# Fitting a minibinder to an EthD domain protein

A lone aspartate supplies the only acidic side chain in a binding site otherwise made of hydrophobic and largely uncharged polar residues. The site belongs to our target, an EthD domain-containing protein from Sphingobium, and the binder is a helical miniprotein of 88 residues. All structures and binding effects here are computed predictions that no experiment has checked.

Target sequence: MALNGAKPGEEAEFERWYDEVHIPEILSVPGFVSARRFRIVNTNVQGGGGWSNMSLYEIETDDLPGALGALQGALGPLTPAMDASASANLIGSEIRIFTA

Starting binder: HRGRLKEALMALYEAMKKGEEAIAEVLRKHGELLRDFYVEELAPGLNEEAREELYREWKRHLEEVGEEPSEEKFERFVDFLAGLFTPI

Structure prediction before any mutation:
């Protein structure tokens, strides 16, 4: 999962770049099988973190270090529209699935 | 402290060979220290000497445990650190 913010006035360009450039690059990496994009509605984190966007990636791999390392070779430069100080990555291993 | 940092980096390298549970344990214990080192020193364009020092410490560790070092192994370790801590 990636949490991101854009520089002031750059939100539209950031979202365009993410959808049109960044997502295709990420999904080209073996093991990255899907991506979902969200605009953040609310957070209860004190100070807010500065995040406006969340991206959820599904990774199917038997070699997590290799899959994450391969991102570095597949990704081009990050957009200047990204606010790097408002970025966080979370990596989790799925332990259970529930459906309604 | 450099001793804690070296311990954390070598523990992470060894965890890469064991799997996700071992990685998660190292990151719970040392994750903040490892993240701070990457974003403040090791990330490209920050401190070229930090990468060379990591290579020397990593190579020394491999020799002590009887593992053969190689550029490919080291590149894989650095790429993993980047994958963990680079904004996506």
């Amino acid at each position: 999962m990636a949490l991101n913010g854009a520089k002031p006035g750059e939100e539209a360009e950031f979202e365009r770049w993410y959808d049109e450039v960044h997502i295709p690059e990420i999904l080209s990496v073996p093991g990255f099988v899907s991506a979902r994009r969200f605009r953040i509605v609310n957070t209860n984190v004190q100070g807010g973190g500065g995040w406006s966007n969340m991206s959820l990636y599904e990774i199917e791999t038997d070699d997590l270090p290799g899959a994450l390392g391969a991102l570095q070779g597949a990704l081009g430069p990050l957009t200047p529209a990204m606010d790097a100080s408002a970025s966080a990555n979370l990596i989790g291993s799925e332990i259970r699935i529930f459906t309604a | 402290h450099r001793g804690r940092l070296k311990e954390a980096l070598m523990a992470l390298y060894e965890a890469m060979k064991k799997g996700e549970e071992a990685i998660a344990e190292v990151l719970r214990k040392h994750g903040e220290l490892l993240r701070d080192f990457y974003v403040e020193e090791l990330a490209p364009g920050l401190n070229e000497e930090a990468r060379e020092e990591l290579y020397r410490e990593w190579k020394r560790h491999l020799e002590e445990v009887g593992e053969e070092p190689s550029e490919e192994k080291f590149e894989r370790f650095v790429d993993f650190l980047a994958g963990l801590f680079t904004p996506i």

At the start, binder M16, I23 and F80 gather around target P65, with F80 also reaching target L68. Binder E20 meets target L64 and S93. Along the binder's fourth helix, R76, D79 and A82 face target D63, G69 and Q72, respectively. The binder's tail, T86 to I88, lies against the target's strands.

## 1. R76E

Problem: Does R76E tend to improve or spoil binding?

Solution: It is predicted to spoil it. Binder R76 forms a salt bridge with target D63, whereas glutamate finds no lasting partner, and binder D79 also loses its contact with target G69. The likely cause is that an attractive pair of charges becomes a repulsive one. We keep the starting design.

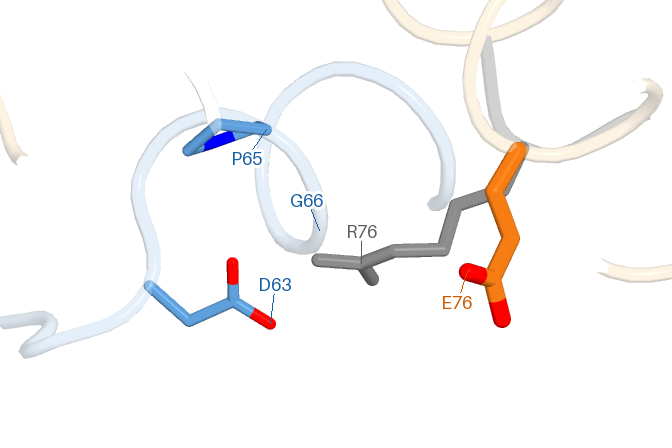
R76E beside target D63, P65 and G66, with the old side chain in gray, the new one in orange and target residues in blue. In every panel, a dashed line is a polar contact in that particular model; a bond that most other predictions lack is treated as absent in the text.

## 2. E20Y, F80Y, A82V and I88V

Problem: Is the joint effect of E20Y, F80Y, A82V and I88V on affinity positive, negative or null?

Solution: Strongly negative, by prediction. All four swaps alter interface residues, including binder I88, which rests against target I26, Y57 and N89. The variant cannot be placed reliably on the target, so we have no new contacts to inspect and cannot blame any one swap. None is kept.

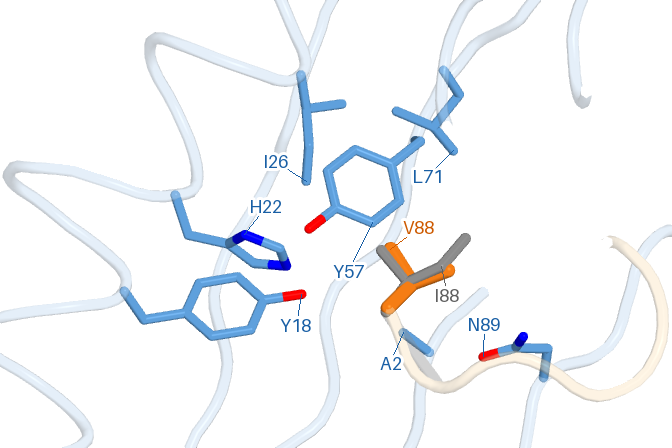
I88V with target A2, Y18, H22, I26, Y57, L71 and N89.

## 3. R76N, D79E, F80V and I88Y

Problem: Is the binder improved by R76N, D79E, F80V and I88Y?

Solution: It appears not; predicted binding is far worse, and no trustworthy bound arrangement emerges. Asparagine lacks the charge that pairs with target D63, valine offers less surface to target P65 and L68, and tyrosine enlarges the binder's tip. Any of these could contribute. The starting design stands.

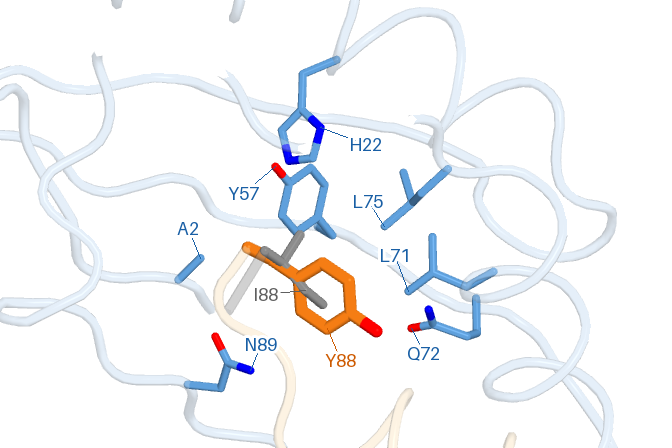
I88Y among target residues including H22, Y57, L71 and N89.

## 4. E7A

Problem: How would you categorise E7A: affinity-enhancing, affinity-reducing or affinity-neutral?

Solution: Affinity-neutral in the model. Position 7, in the binder's first helix, makes no persistent contact with the target as either glutamate or alanine, which probably explains the indifference. The swap is dropped.

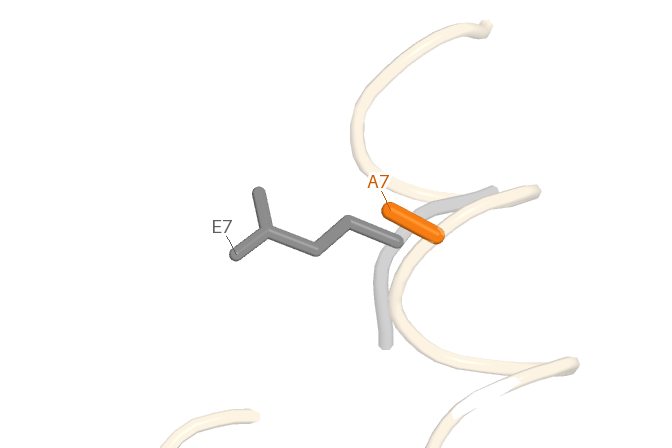
E7A, with no target residue near enough to draw.

## 5. E64K and D79N

Problem: Does the variant with E64K and D79N hold on to the target more tightly?

Solution: Yes, according to the prediction. Binder position 64, in the third helix, stays out of contact, and binder N79 lies against target G69 just as the aspartate does, so contacts do not explain the gain. Removing negative charge may suit an acidic target, but we cannot separate the two swaps. Both enter the best design so far.

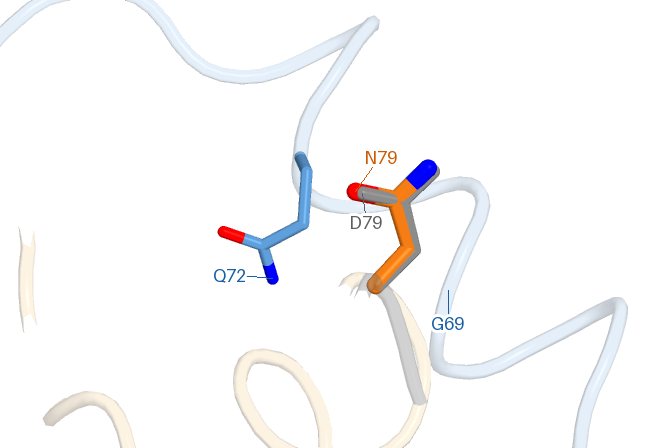
D79N beside target G69 and Q72.

## 6. P87V

Problem: Would you say P87V tends to improve or spoil binding?

Solution: It seems to do neither in the model. Valine in the binder's tail keeps proline's contact with target S87 and adds target L78. Next door, binder I88 loses its packing against target Y57 and its backbone hydrogen bond, which in the best design so far goes to target Y18. Gain and loss may cancel. Proline stays.

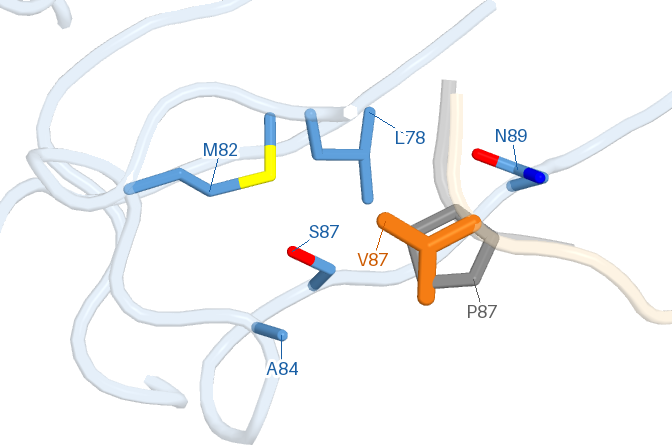
P87V with target L78, M82, A84, S87 and N89.

## 7. L84F and I88F

Problem: Do L84F and I88F have a positive, negative or null effect on affinity?

Solution: The computed effect is sharply negative. Before the swaps, binder L84 only grazes target L68, N89 and I91, while binder I88 nestles against target Y57 and N89. Afterwards, the binder's placement is uncertain. The rigid rings may be hard to accommodate, although either swap could be responsible. We discard both.

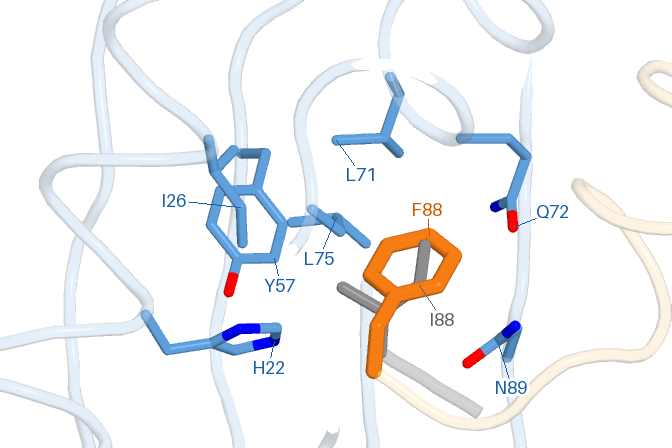
I88F among target residues including H22, I26, Y57 and N89.

## 8. M16I and I88T

Problem: Do M16I and I88T make a better binder?

Solution: Apparently not; modelled binding worsens greatly, with no dependable picture of the complex. In the binder's first helix, isoleucine is shorter and more branched than the methionine touching target P65. At the tip, threonine puts a hydroxyl where hydrocarbon meets target Y57. Either might disturb hydrophobic packing, and neither is kept.

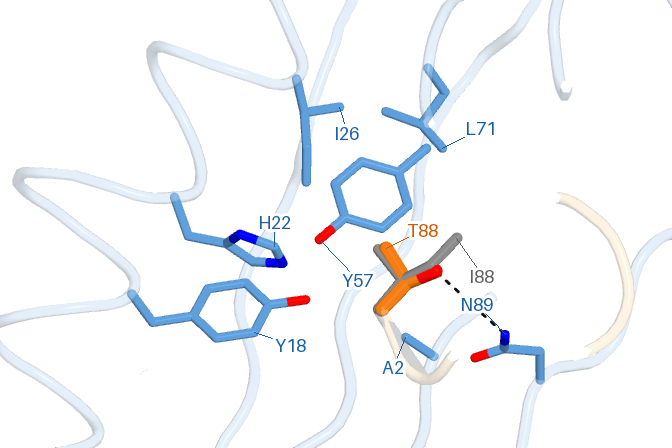
I88T among target residues including Y18, I26, Y57 and N89.

## 9. A82L, L84M, T86D and P87A

Problem: Is the set A82L, L84M, T86D and P87A affinity-enhancing, affinity-reducing or affinity-neutral?

Solution: It is predicted to be affinity-neutral. Binder L82 still meets target Q72, binder M84 remains peripheral, and binder A87 only brushes target L78 and S87. Binder D86 preserves the hydrogen bond to target N89, plausibly because a backbone bond needs no particular side chain. The set is not carried forward.

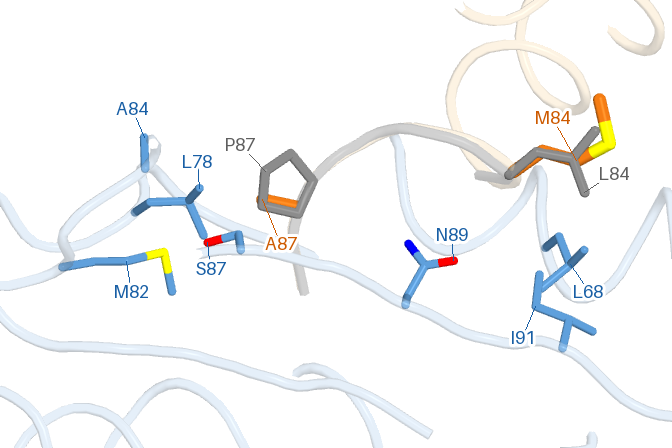
P87A and L84M with target residues including L68, L78, S87, N89 and I91.

## 10. R76S and F85Y

Problem: Do R76S and F85Y tighten the binder's hold?

Solution: Seemingly not; its predicted grip loosens. Serine gives up the salt bridge to target D63, and binder position 85 loses its faint touch on target N89, although binder T86 gains contact with target Q72. Given variant 1, the missing arginine is the likelier cause. We keep neither swap.

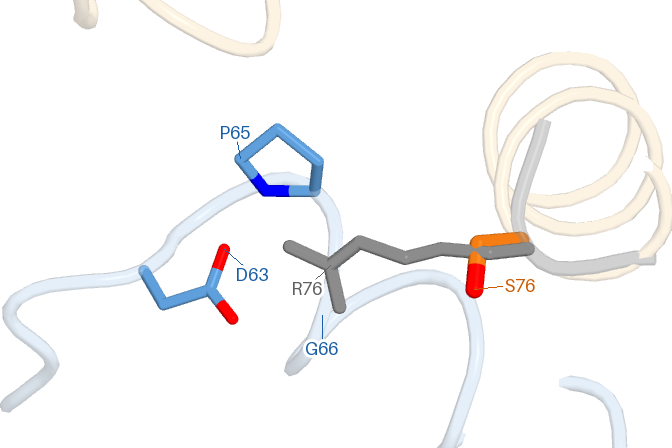
R76S beside target D63, P65 and G66.

## 11. E20G, K59R, H61F and I88V

Problem: Can you tell whether E20G, K59R, H61F and I88V together improve or spoil binding?

Solution: They are expected to spoil it. Glycine, in the binder's second helix, loses glutamate's packing against target L64 and its hydrogen bond to target S93. Binder positions 59 and 61 remain off the interface. Binder V88 touches target A2, Y57 and N89, with backbone bonds to target N4 and Y18, and binder T86 picks up target Q72. With the tail still seated, suspicion falls on E20G, though it is not isolated. All four are dropped.

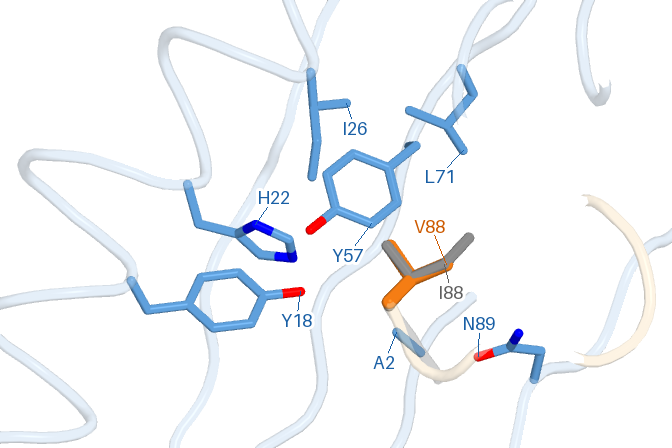
I88V amid target residues including A2, Y18, Y57 and N89.

## 12. E20L

Problem: Is the effect of E20L on affinity positive, negative or null?

Solution: Negative, as computed. Leucine merely skims target L64 and S93, and its side chain cannot accept a hydrogen bond from the serine. Binder I88 also slips off target Y57. A hydrophobic side chain seems a poor substitute here, even beside a target leucine. Glutamate stays.

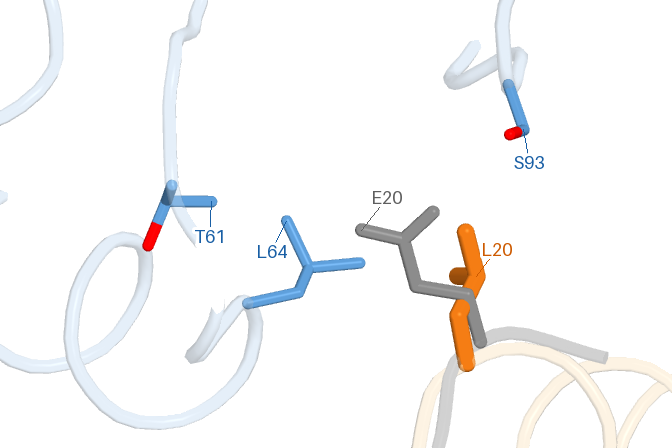
E20L with target T61, L64 and S93.

## 13. E20F and T86H

Problem: Is the binder improved by E20F and T86H?

Solution: It appears not; predicted binding worsens. Binder H86 retains the backbone bond to target N89. Binder F20 lies against target L64, G92 and S93, but the hydrogen bond is gone, as is the contact between binder I88 and target Y57. Read alongside variant 12, this suggests that packing does not replace glutamate's polar interaction. Neither swap is adopted.

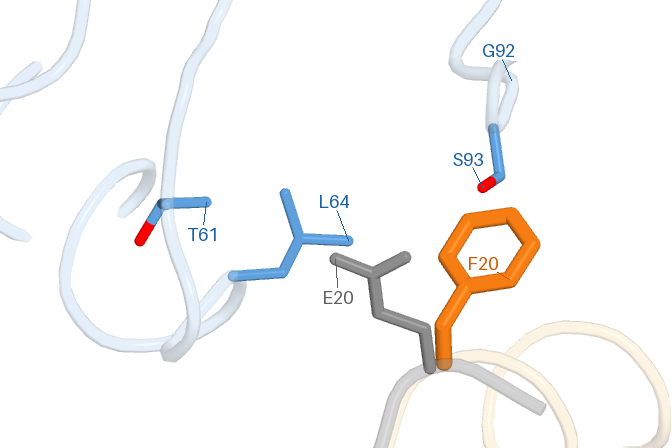
E20F with target T61, L64, G92 and S93.

## 14. G83S

Problem: Where does G83S belong: affinity-enhancing, affinity-reducing or affinity-neutral?

Solution: Affinity-enhancing, by prediction. Glycine, in the binder's fourth helix, makes only glancing contact with target L68, Q72 and N89, whereas serine settles against target L68. The small side chain probably fills a gap, and replacing flexible glycine may also steady the helix. G83S joins the best design so far.

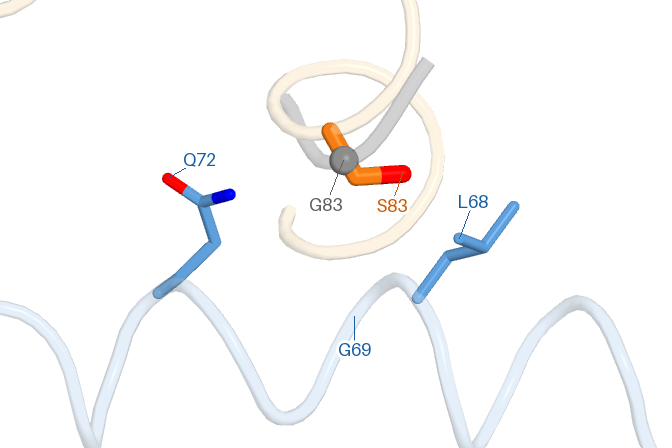
G83S beside target L68, G69 and Q72.

## 15. Y55R

Problem: Does the Y55R variant grip the target more tightly?

Solution: Seemingly not; its modelled grip stays similar. Neither tyrosine nor arginine engages the target from this spot in the binder's third helix. Extra positive charge, then, does not appear to help just anywhere. Tyrosine stays.

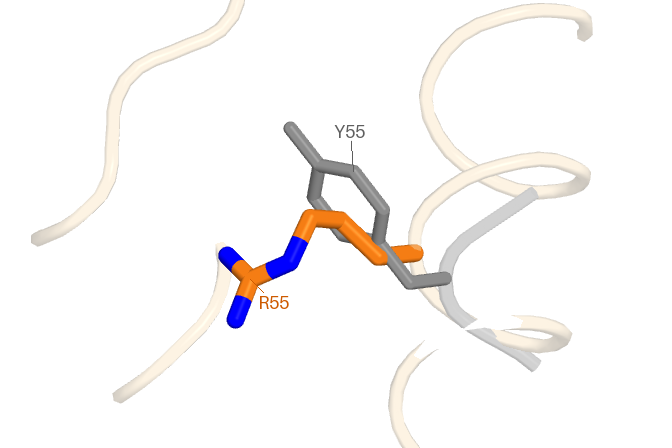
Y55R, with no target residue close enough to appear.

## 16. N79L and I88L

Problem: Do N79L and I88L tend to improve or spoil binding?

Solution: They spoil predicted binding severely. The binder sits differently, with its position 79 moving from target G69 and Q72 to target L64 and P65. Binder L88 trades the backbone bond, by now back on target N4, for bonds to target Y18, H22 and Y57, and adds packing against target F32 and L71. These new contacts belong to a rearranged interface, which may fit less well overall. Both swaps are rejected.

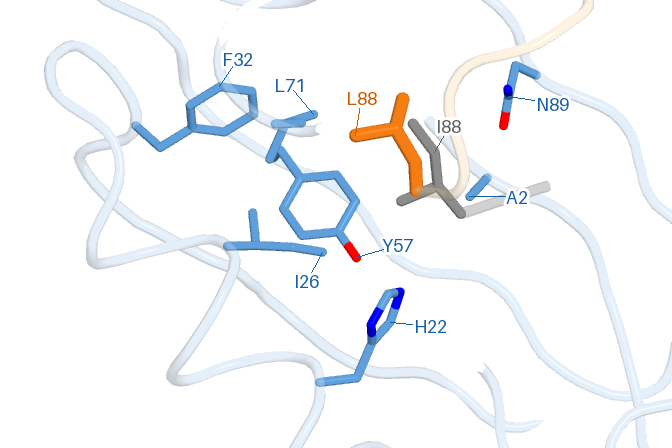
I88L among target residues including H22, F32, Y57, L71 and N89.

## 17. N79L and T86S

Problem: Is the combined effect of N79L and T86S on affinity positive, negative or null?

Solution: Negative in the model. Binder L79 still touches target G69 and Q72, and binder S86 keeps the backbone bond to target N89. Binder I88 loses target Y57, but that also happens in the neutral variant 6, so the contacts leave the decline unexplained. We keep neither swap.

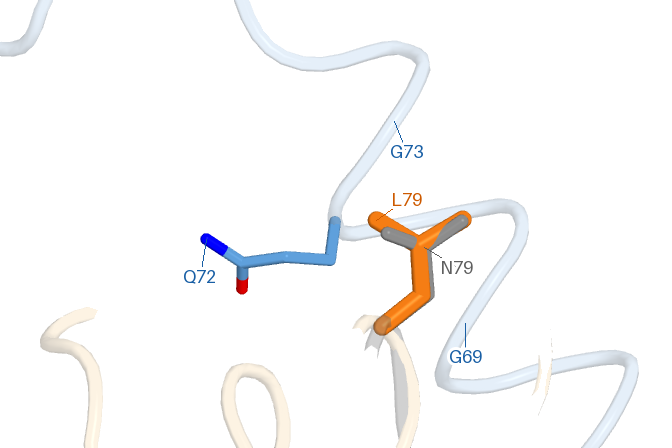
N79L beside target G69, Q72 and G73.

## 18. H1S, D36N, F77L and A82L

Problem: Do H1S, D36N, F77L and A82L improve the binder?

Solution: It appears so; predicted binding strengthens. Binder positions 1, 36 and 77 have no stable target contact before or after, and binder L82 meets target Q72 as alanine does. Leucine offers more surface, but it also appears in the neutral variant 9, so we cannot single it out. All four swaps are carried forward.

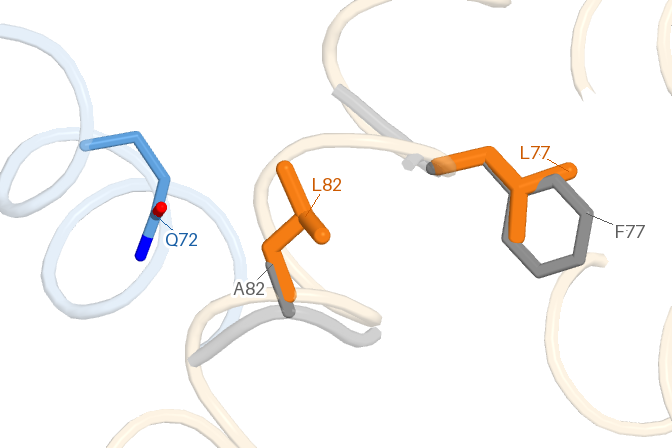
A82L and F77L, with target Q72.

## What this target wants from a binder

Variant 18 is the best design overall and is predicted to bind far better than the start. It carries H1S, D36N, E64K, F77L, D79N, A82L and G83S.

Final binder: SRGRLKEALMALYEAMKKGEEAIAEVLRKHGELLRNFYVEELAPGLNEEAREELYREWKRHLEKVGEEPSEEKFERLVNFLLSLFTPI

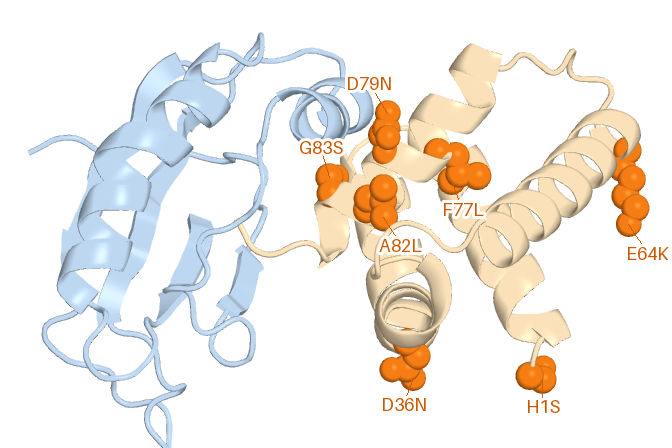
The final complex, with the target in pale blue, the binder in pale orange and side chains that differ from the start as orange spheres.

The predictions favor a hydrophobic patch flanked by specific polar partners. Binder M16, I23 and F80 cover target P65, although none is tested alone. Beside them, the models prefer arginine at binder position 76, paired with target D63, and glutamate at binder position 20, hydrogen-bonded to target S93. Single swaps support both preferences.

Along the binder's fourth helix, they favor a small serine at 83 against target L68. Asparagine at 79 and leucine at 82 both meet target Q72, but their gains come only in company with other swaps. In the binder's tail, position 86 bonds to target N89 through its backbone with every side chain tried, and position 87 tolerates small nonpolar replacements. Isoleucine remains the safest choice at binder position 88: every variant replacing it fares worse, though each also carries other swaps.

The predictions argue against removing or reversing the charge of binder R76, trading the hydrogen bond of binder E20 for hydrophobic bulk, placing leucine at binder position 79, or changing binder I88 together with other interface residues.